Biochemist: What is the target, and where does the binder sit?

Structural biologist: It is a thioesterase domain-containing protein from Actinomycetes. The site includes an exposed strand, T69 to Y76, the loop carrying L77 and R78, and the neighboring sheet face around I100, L116 and T118. No binding has been measured; every structure and outcome here is a model's prediction.

Biochemist: The target sequence is: MTDTDHNFLTTIGAPLPQADDGHATLTMDADDRHLNDAGTVHGGLLATLVDTTMGAAILSVVDDETPATSQLTVTYLRPGKPGPLTVTATVRKRGDRLTICEAEVKQDGKSLVHALATFALKEN

The starting design, a 93-residue minibinder, is: QTSRELLKEMVRLNLKLAGISEKDAESVAEEEAEAMEEFEAKLEAEGDEEALANLRQSFSPETLKAHIEPLEEAKKNGDGYDVVAVVVVFVVV

Computed backbone of the complex, before any changes:
């Protein structure tokens, strides 16, 4: 394993998001590791996926800056089940200090999660 | 008070408690309200009645007022966040 293999995404089995021009996507199979006691996909996993994917969308349009989540609103619309998850994220607005992103998790063509977040950009 | 107005108030208060200027907090609140309206319209166009109902319940005036009340109390008491992040979670029951 390399140093990049020990990060949080690797631990939960998530690939790196693909991002370009303020848009990012991530696809992932949820399995037994990702479920709550009720047998549905854990809400914390879904929140992690949207936060990470939004961060990747921001990184695709900034230079020498690191996004830090300032506010994250996650709305759970439908329970998730084992199987493929598709996460999309878009940078909606870049202000002087704050960047606003929107994301969605879908499964079987239906929305599981909607998210809105603001990120502060920190120069490296 | 409409759901739009209450959502903006909630977002603005959270950001101001996190040390964000009033001007920036208002700008974010407006953009997030617009994004939510667009997403609602998308769910309507898709005919996803279950997700639409759960979205509307999560952003009902009653639910939003319940989130706003502790924020107003924190502001009144001079409290503020010592952290850079606030997570708001709306859960389908």

Calling the best design so far the parent, what does I20->V + A51->H do?

Structural biologist: The binder's loop residue I20 rests on target L98, and A51, in helix 3, on target L77. Predicted affinity is much lower, so the parent stays. The model cannot place this mutant reliably, which leaves no contacts to explain the loss.

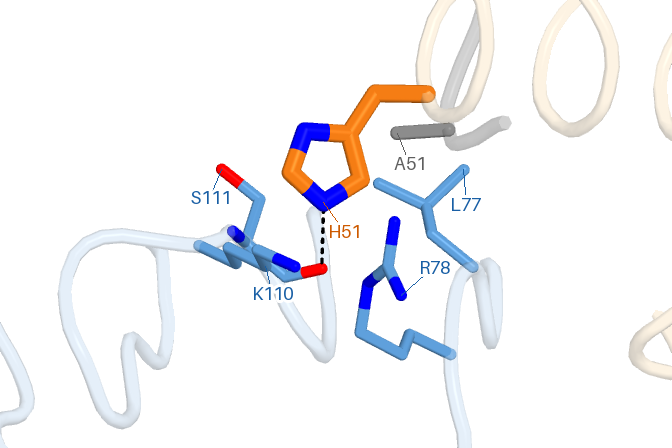
A51->H near target L77 and R78, with the old side chain gray, the new one orange and target residues blue. Throughout, dashed lines are the polar contacts of just the one model drawn; only those that persist from model to model count as bonds in the text.

Biochemist: What about N14->Q + A35->L?

Structural biologist: N14, in helix 1, has no consistent partner; A35, in helix 2, lies against target R92 and L116. The modelled interface improves, and this becomes the parent. Q14 hydrogen-bonds to target Q71, while L35 keeps alanine's neighbors. Longer reach and fuller packing may both help, apparently outweighing three lost salt bridges to target R92 and K106.

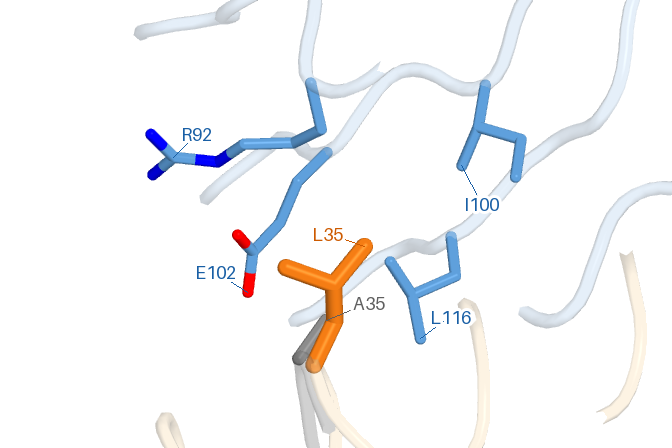
A35->L among target R92, I100, E102 and L116.

Biochemist: And A85->V + V88->A, in the binder's strand?

Structural biologist: A85 grazes target T69 and S70, and V88 grazes L72 and V74. Predicted affinity is essentially unchanged, and the parent stays. V85 now brushes target L72, and A88 brushes V74 and Y76. Such light contacts probably contribute little either way.

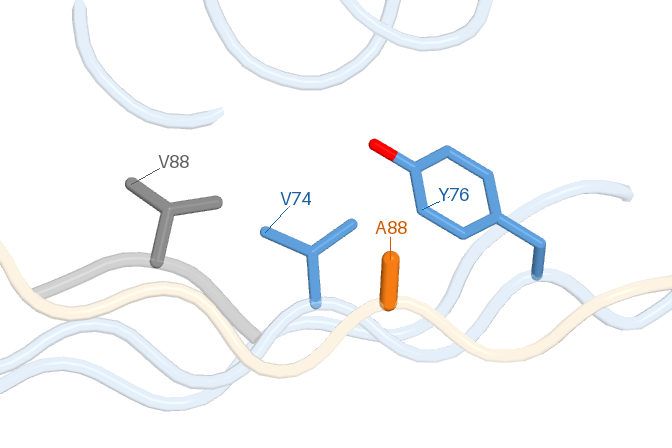
V88->A beside target V74 and Y76, with the old binder overlaid on the new pose.

Biochemist: How does V28->A + F59->H + V93->I fare?

Structural biologist: V28, in helix 2, packs against target I100 and T118, and F59, in helix 3, against T73 and T75; terminal V93 has no regular partner. The combination is computed to be favorable and is carried forward. H59 hydrogen-bonds to target T75, A28 touches only lightly, and I93 stays free. Histidine may suit the threonine hydroxyl, or alanine may let helix 2 settle, since binder E32 now bonds to target T118's backbone.

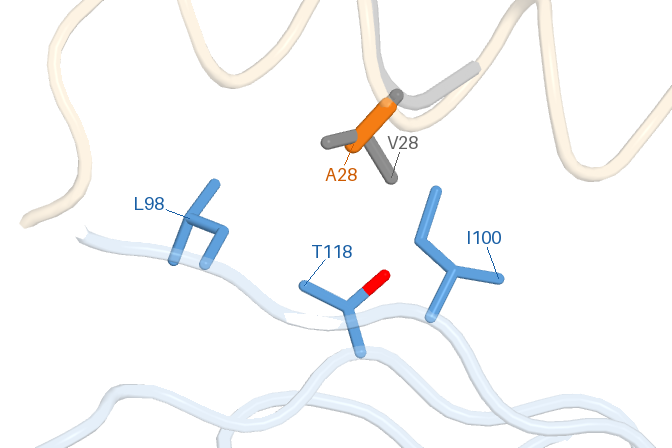
V28->A facing target L98, I100 and T118.

Biochemist: What happens with D48->M + L55->H?

Structural biologist: Loop residue D48 forms a salt bridge with target R78, and L55, in helix 3, leans on target L77. The modelled interface deteriorates sharply, so both changes are dropped. M48 finds no partner, while H55 still meets L77. Losing the charge pair and setting a polar ring against leucine could each be costly.

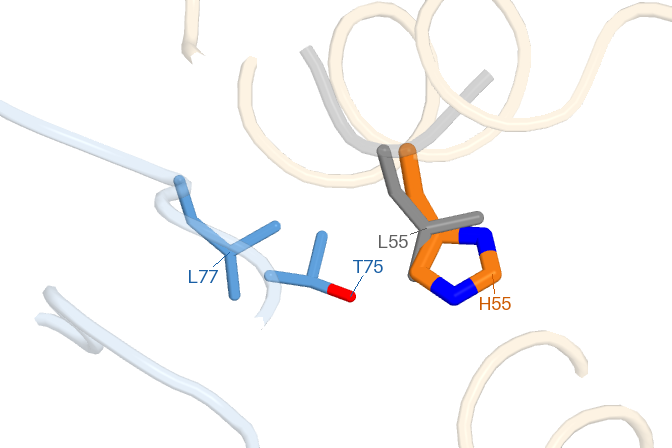
L55->H next to target T75 and L77.

Biochemist: And E32->T + V88->L?

Structural biologist: E32, in helix 2, lies on target L116 and hydrogen-bonds to T118; V88 skims target V74 and Y76. The pair is predicted to be harmless but no better, and is not kept. T32 retains only the L116 contact, and L88 has no stable partner. The T118 bonds seem dispensable here.

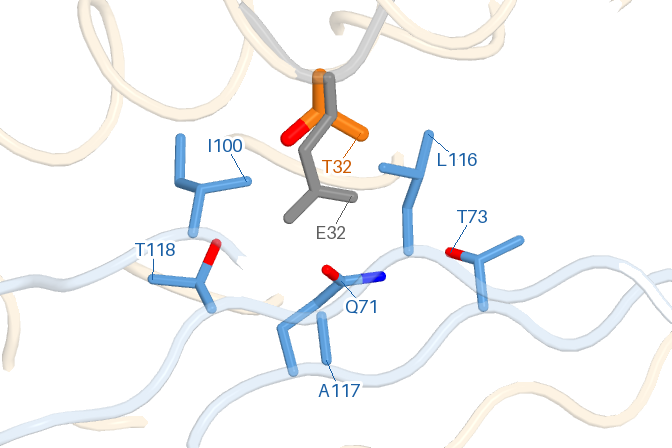
E32->T near target Q71, L116 and T118.

Biochemist: What of L15->A + I93->Y?

Structural biologist: L15, in helix 1, nestles against target S70, Q71 and T118, while I93 makes no lasting contact. This mutant scores far below the parent and is discarded. Neither new residue engages the target. I suspect the loss of leucine's packing, though the tyrosine is not tested separately.

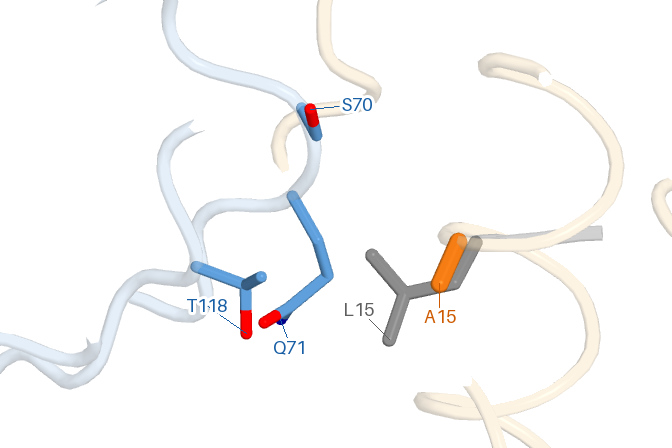
L15->A opposite target S70, Q71 and T118.

Biochemist: How about G80->R + V88->L?

Structural biologist: G80, in a loop, has no settled contact, and V88 still just skims target V74 and Y76. Predicted affinity is higher, giving a new parent. L88 packs on target T73 and T75 and makes backbone hydrogen bonds with V74 and Y76. Binder Q14 adds bonds to target T73 and the L72 backbone. Closer strand pairing may explain the gain, but V88->L brought none alongside E32->T, so R80 may help indirectly despite having no partner.

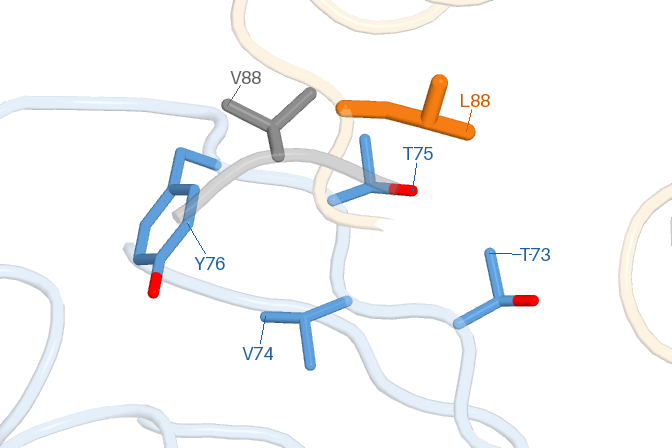
V88->L along target T73, V74, T75 and Y76.

Biochemist: What does E32->D + L35->I give?

Structural biologist: E32 now hydrogen-bonds to target Q71 and T118 and touches L116; L35 sits on target R92 and L116. The pair is computed to be unfavorable, so the parent stands. D32 loses both bonds, I35 additionally touches target E102, and binder Q14 lets go of target T73. Aspartate may be too short, and β-branched isoleucine generally suits helices less than leucine.

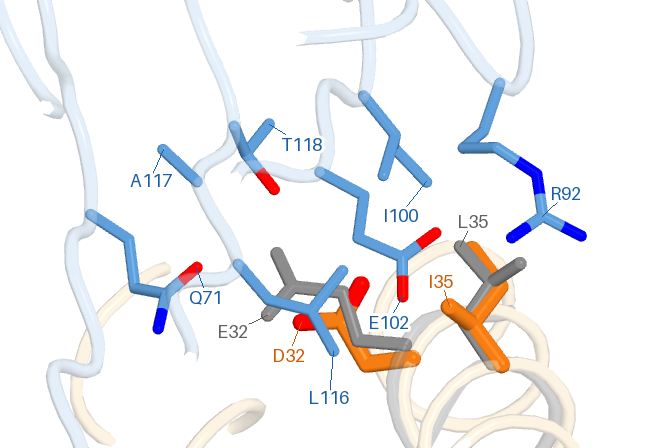
E32->D + L35->I near target Q71, R92, L116 and T118.

Biochemist: And M36->Q + V87->Q?

Structural biologist: M36, in helix 2, covers target H114 and L116, and strand residue V87 meets target Y76. The mutant scores about level with the parent, which is retained. Q36 keeps only L116, while Q87 adds a hydrogen bond to Y76. The loss and gain may cancel, or both may be minor.

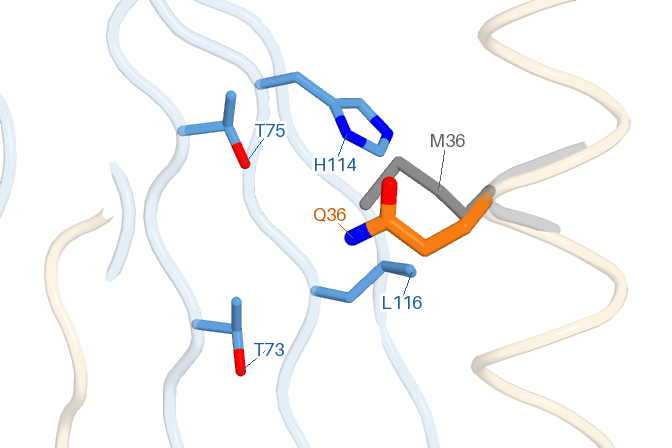
M36->Q beside target H114 and L116.

Biochemist: What about V11->N + L35->W?

Structural biologist: V11, in helix 1, touches target Q71, and L35 lies against target R92 and L116. These changes are predicted to be very harmful and are set aside. N11 bonds to target T73, W35 spreads onto K93 and I100, and binder Q14 loses its bond to target Q71. Tryptophan may be too bulky, or asparagine may disturb the polar network.

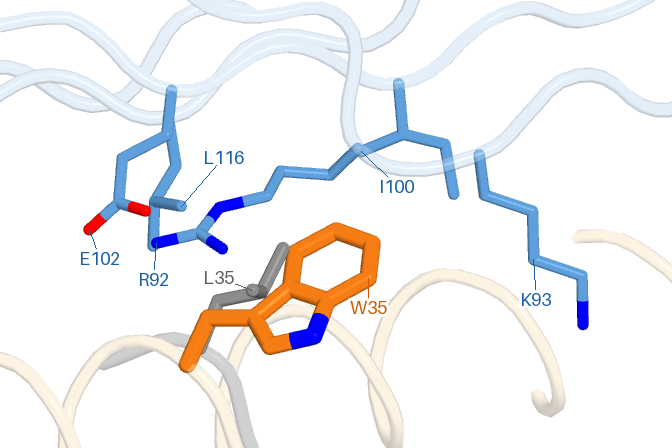
L35->W among target R92, K93, I100 and L116.

Biochemist: How does D24->P + V83->M compare?

Structural biologist: D24, early in helix 2, pairs with target R97, and loop residue V83 rests on target T69 and S70. The modelled interface holds roughly steady, and the parent stays. P24 merely grazes target L98, while M83 keeps valine's partners. That salt bridge looks expendable, perhaps because it is peripheral.

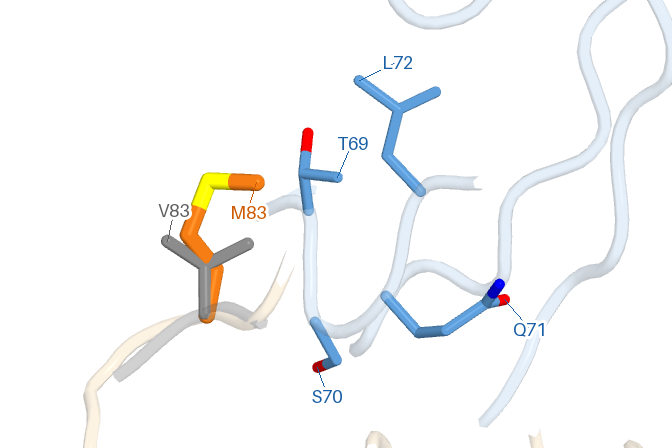
V83->M beside target T69 and S70.

Biochemist: And E32->D + E50->P?

Structural biologist: E32 bonds to target Q71 and T118, and E50, in helix 3, forms a salt bridge with target R78. Predicted affinity is lower, so neither is kept. D32 retains only target L116, P50 scarcely reaches L77 and R78, and binder Q14 loses its bonds to target L72 and T73. Aspartate is again suspect, but threonine was tolerated without glutamate's bonds in an earlier parent, so the lost R78 bridge may matter too.

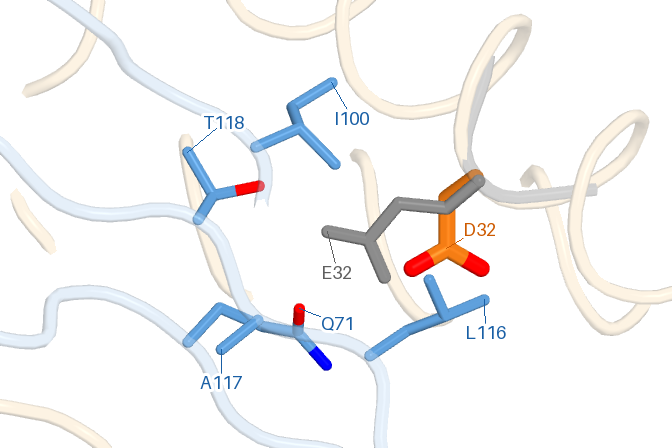
E32->D facing target Q71, L116 and T118.

Biochemist: What comes of A18->S + E31->T + K42->R?

Structural biologist: A18, in helix 1, touches target S70. In helix 2, E31 lies on target K93 and I100, and K42 pairs with target E104 near the like-charged K106. The set is computed to be neutral and is not adopted. Those contacts persist, and T31 adds a hydrogen bond to K93, so the changes probably preserve the chemistry needed.

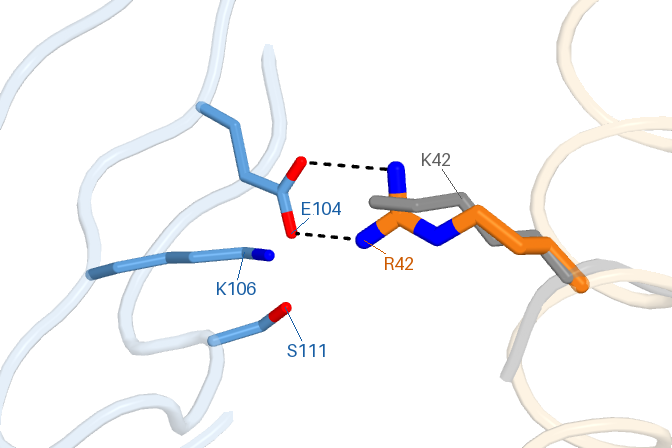
K42->R near target E104 and K106.

Biochemist: And L15->N + E50->R?

Structural biologist: L15 packs against target Q71 and T118, and E50 pairs with target R78. The modelled interface deteriorates, leaving the parent in place. N15 hydrogen-bonds to target S70 and T118, but R50 puts positive charge beside R78. Repulsion is a likely cost, and polar bonds may not replace leucine's hydrophobic bulk.

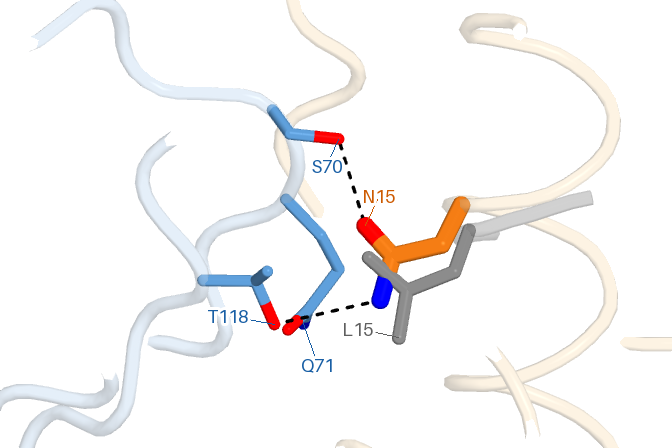
L15->N among target S70, Q71 and T118.

Biochemist: What about L55->A + V87->Q + F90->L?

Structural biologist: L55 leans on target L77, V87 on Y76, and F90, just past the binder's strand, on target Y76, L77 and R78. The mutant scores below the parent and is not kept. A55 and Q87 barely reach the target, and L90 loses steady contact. Since V87->Q was tolerated earlier, thinner packing around L77 is the likelier cause.

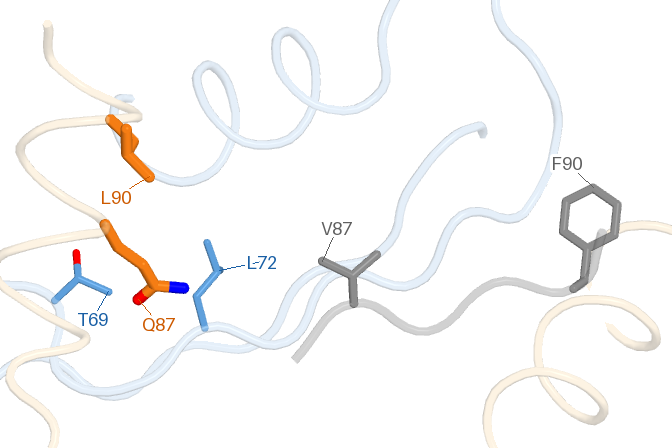
F90->L + V87->Q with target T69 and L72, the old binder overlaid on the new pose.

Biochemist: Which design is best overall?

Structural biologist: The one carrying N14->Q + V28->A + A35->L + F59->H + G80->R + V88->L + V93->I. It scores far above the start, with a confidently modelled interface. Its sequence is: QTSRELLKEMVRLQLKLAGISEKDAESAAEEEAELMEEFEAKLEAEGDEEALANLRQSHSPETLKAHIEPLEEAKKNGDRYDVVAVVLVFVVI

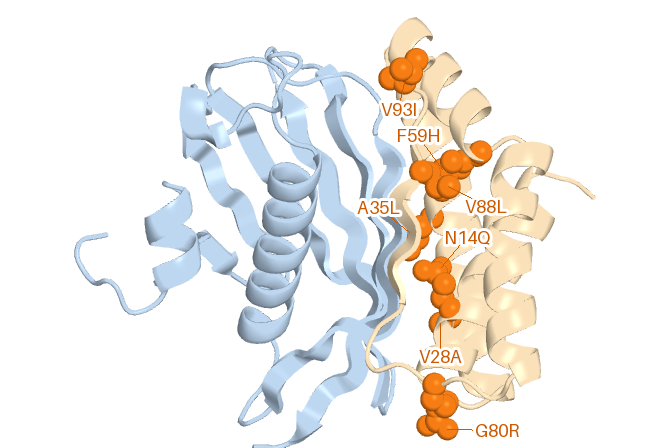
The final complex, target pale blue and binder pale orange, with side chains that differ from the start as orange spheres.

Biochemist: So what does this target want from a binder?

Structural biologist: The predictions favor a strand whose backbone pairs with target S70, L72, V74 and Y76, here through binder V84, V86 and L88. Beside it, they favor polar partners for target Q71, T73 and T75, supplied by Q14, E32 and H59. Hydrophobic side chains do the packing: binder L15 against target T118, L35 against L116, and L55 and F90 around L77. Target R78 suits acids at binder positions 48 and 50.

Because the changes came in groups, individual assignments remain inferences. Still, the predictions argue against shrinking those hydrophobic residues or making them polar, against isoleucine or tryptophan at 35 and aspartate at 32, and against removing or reversing the negative charge facing R78.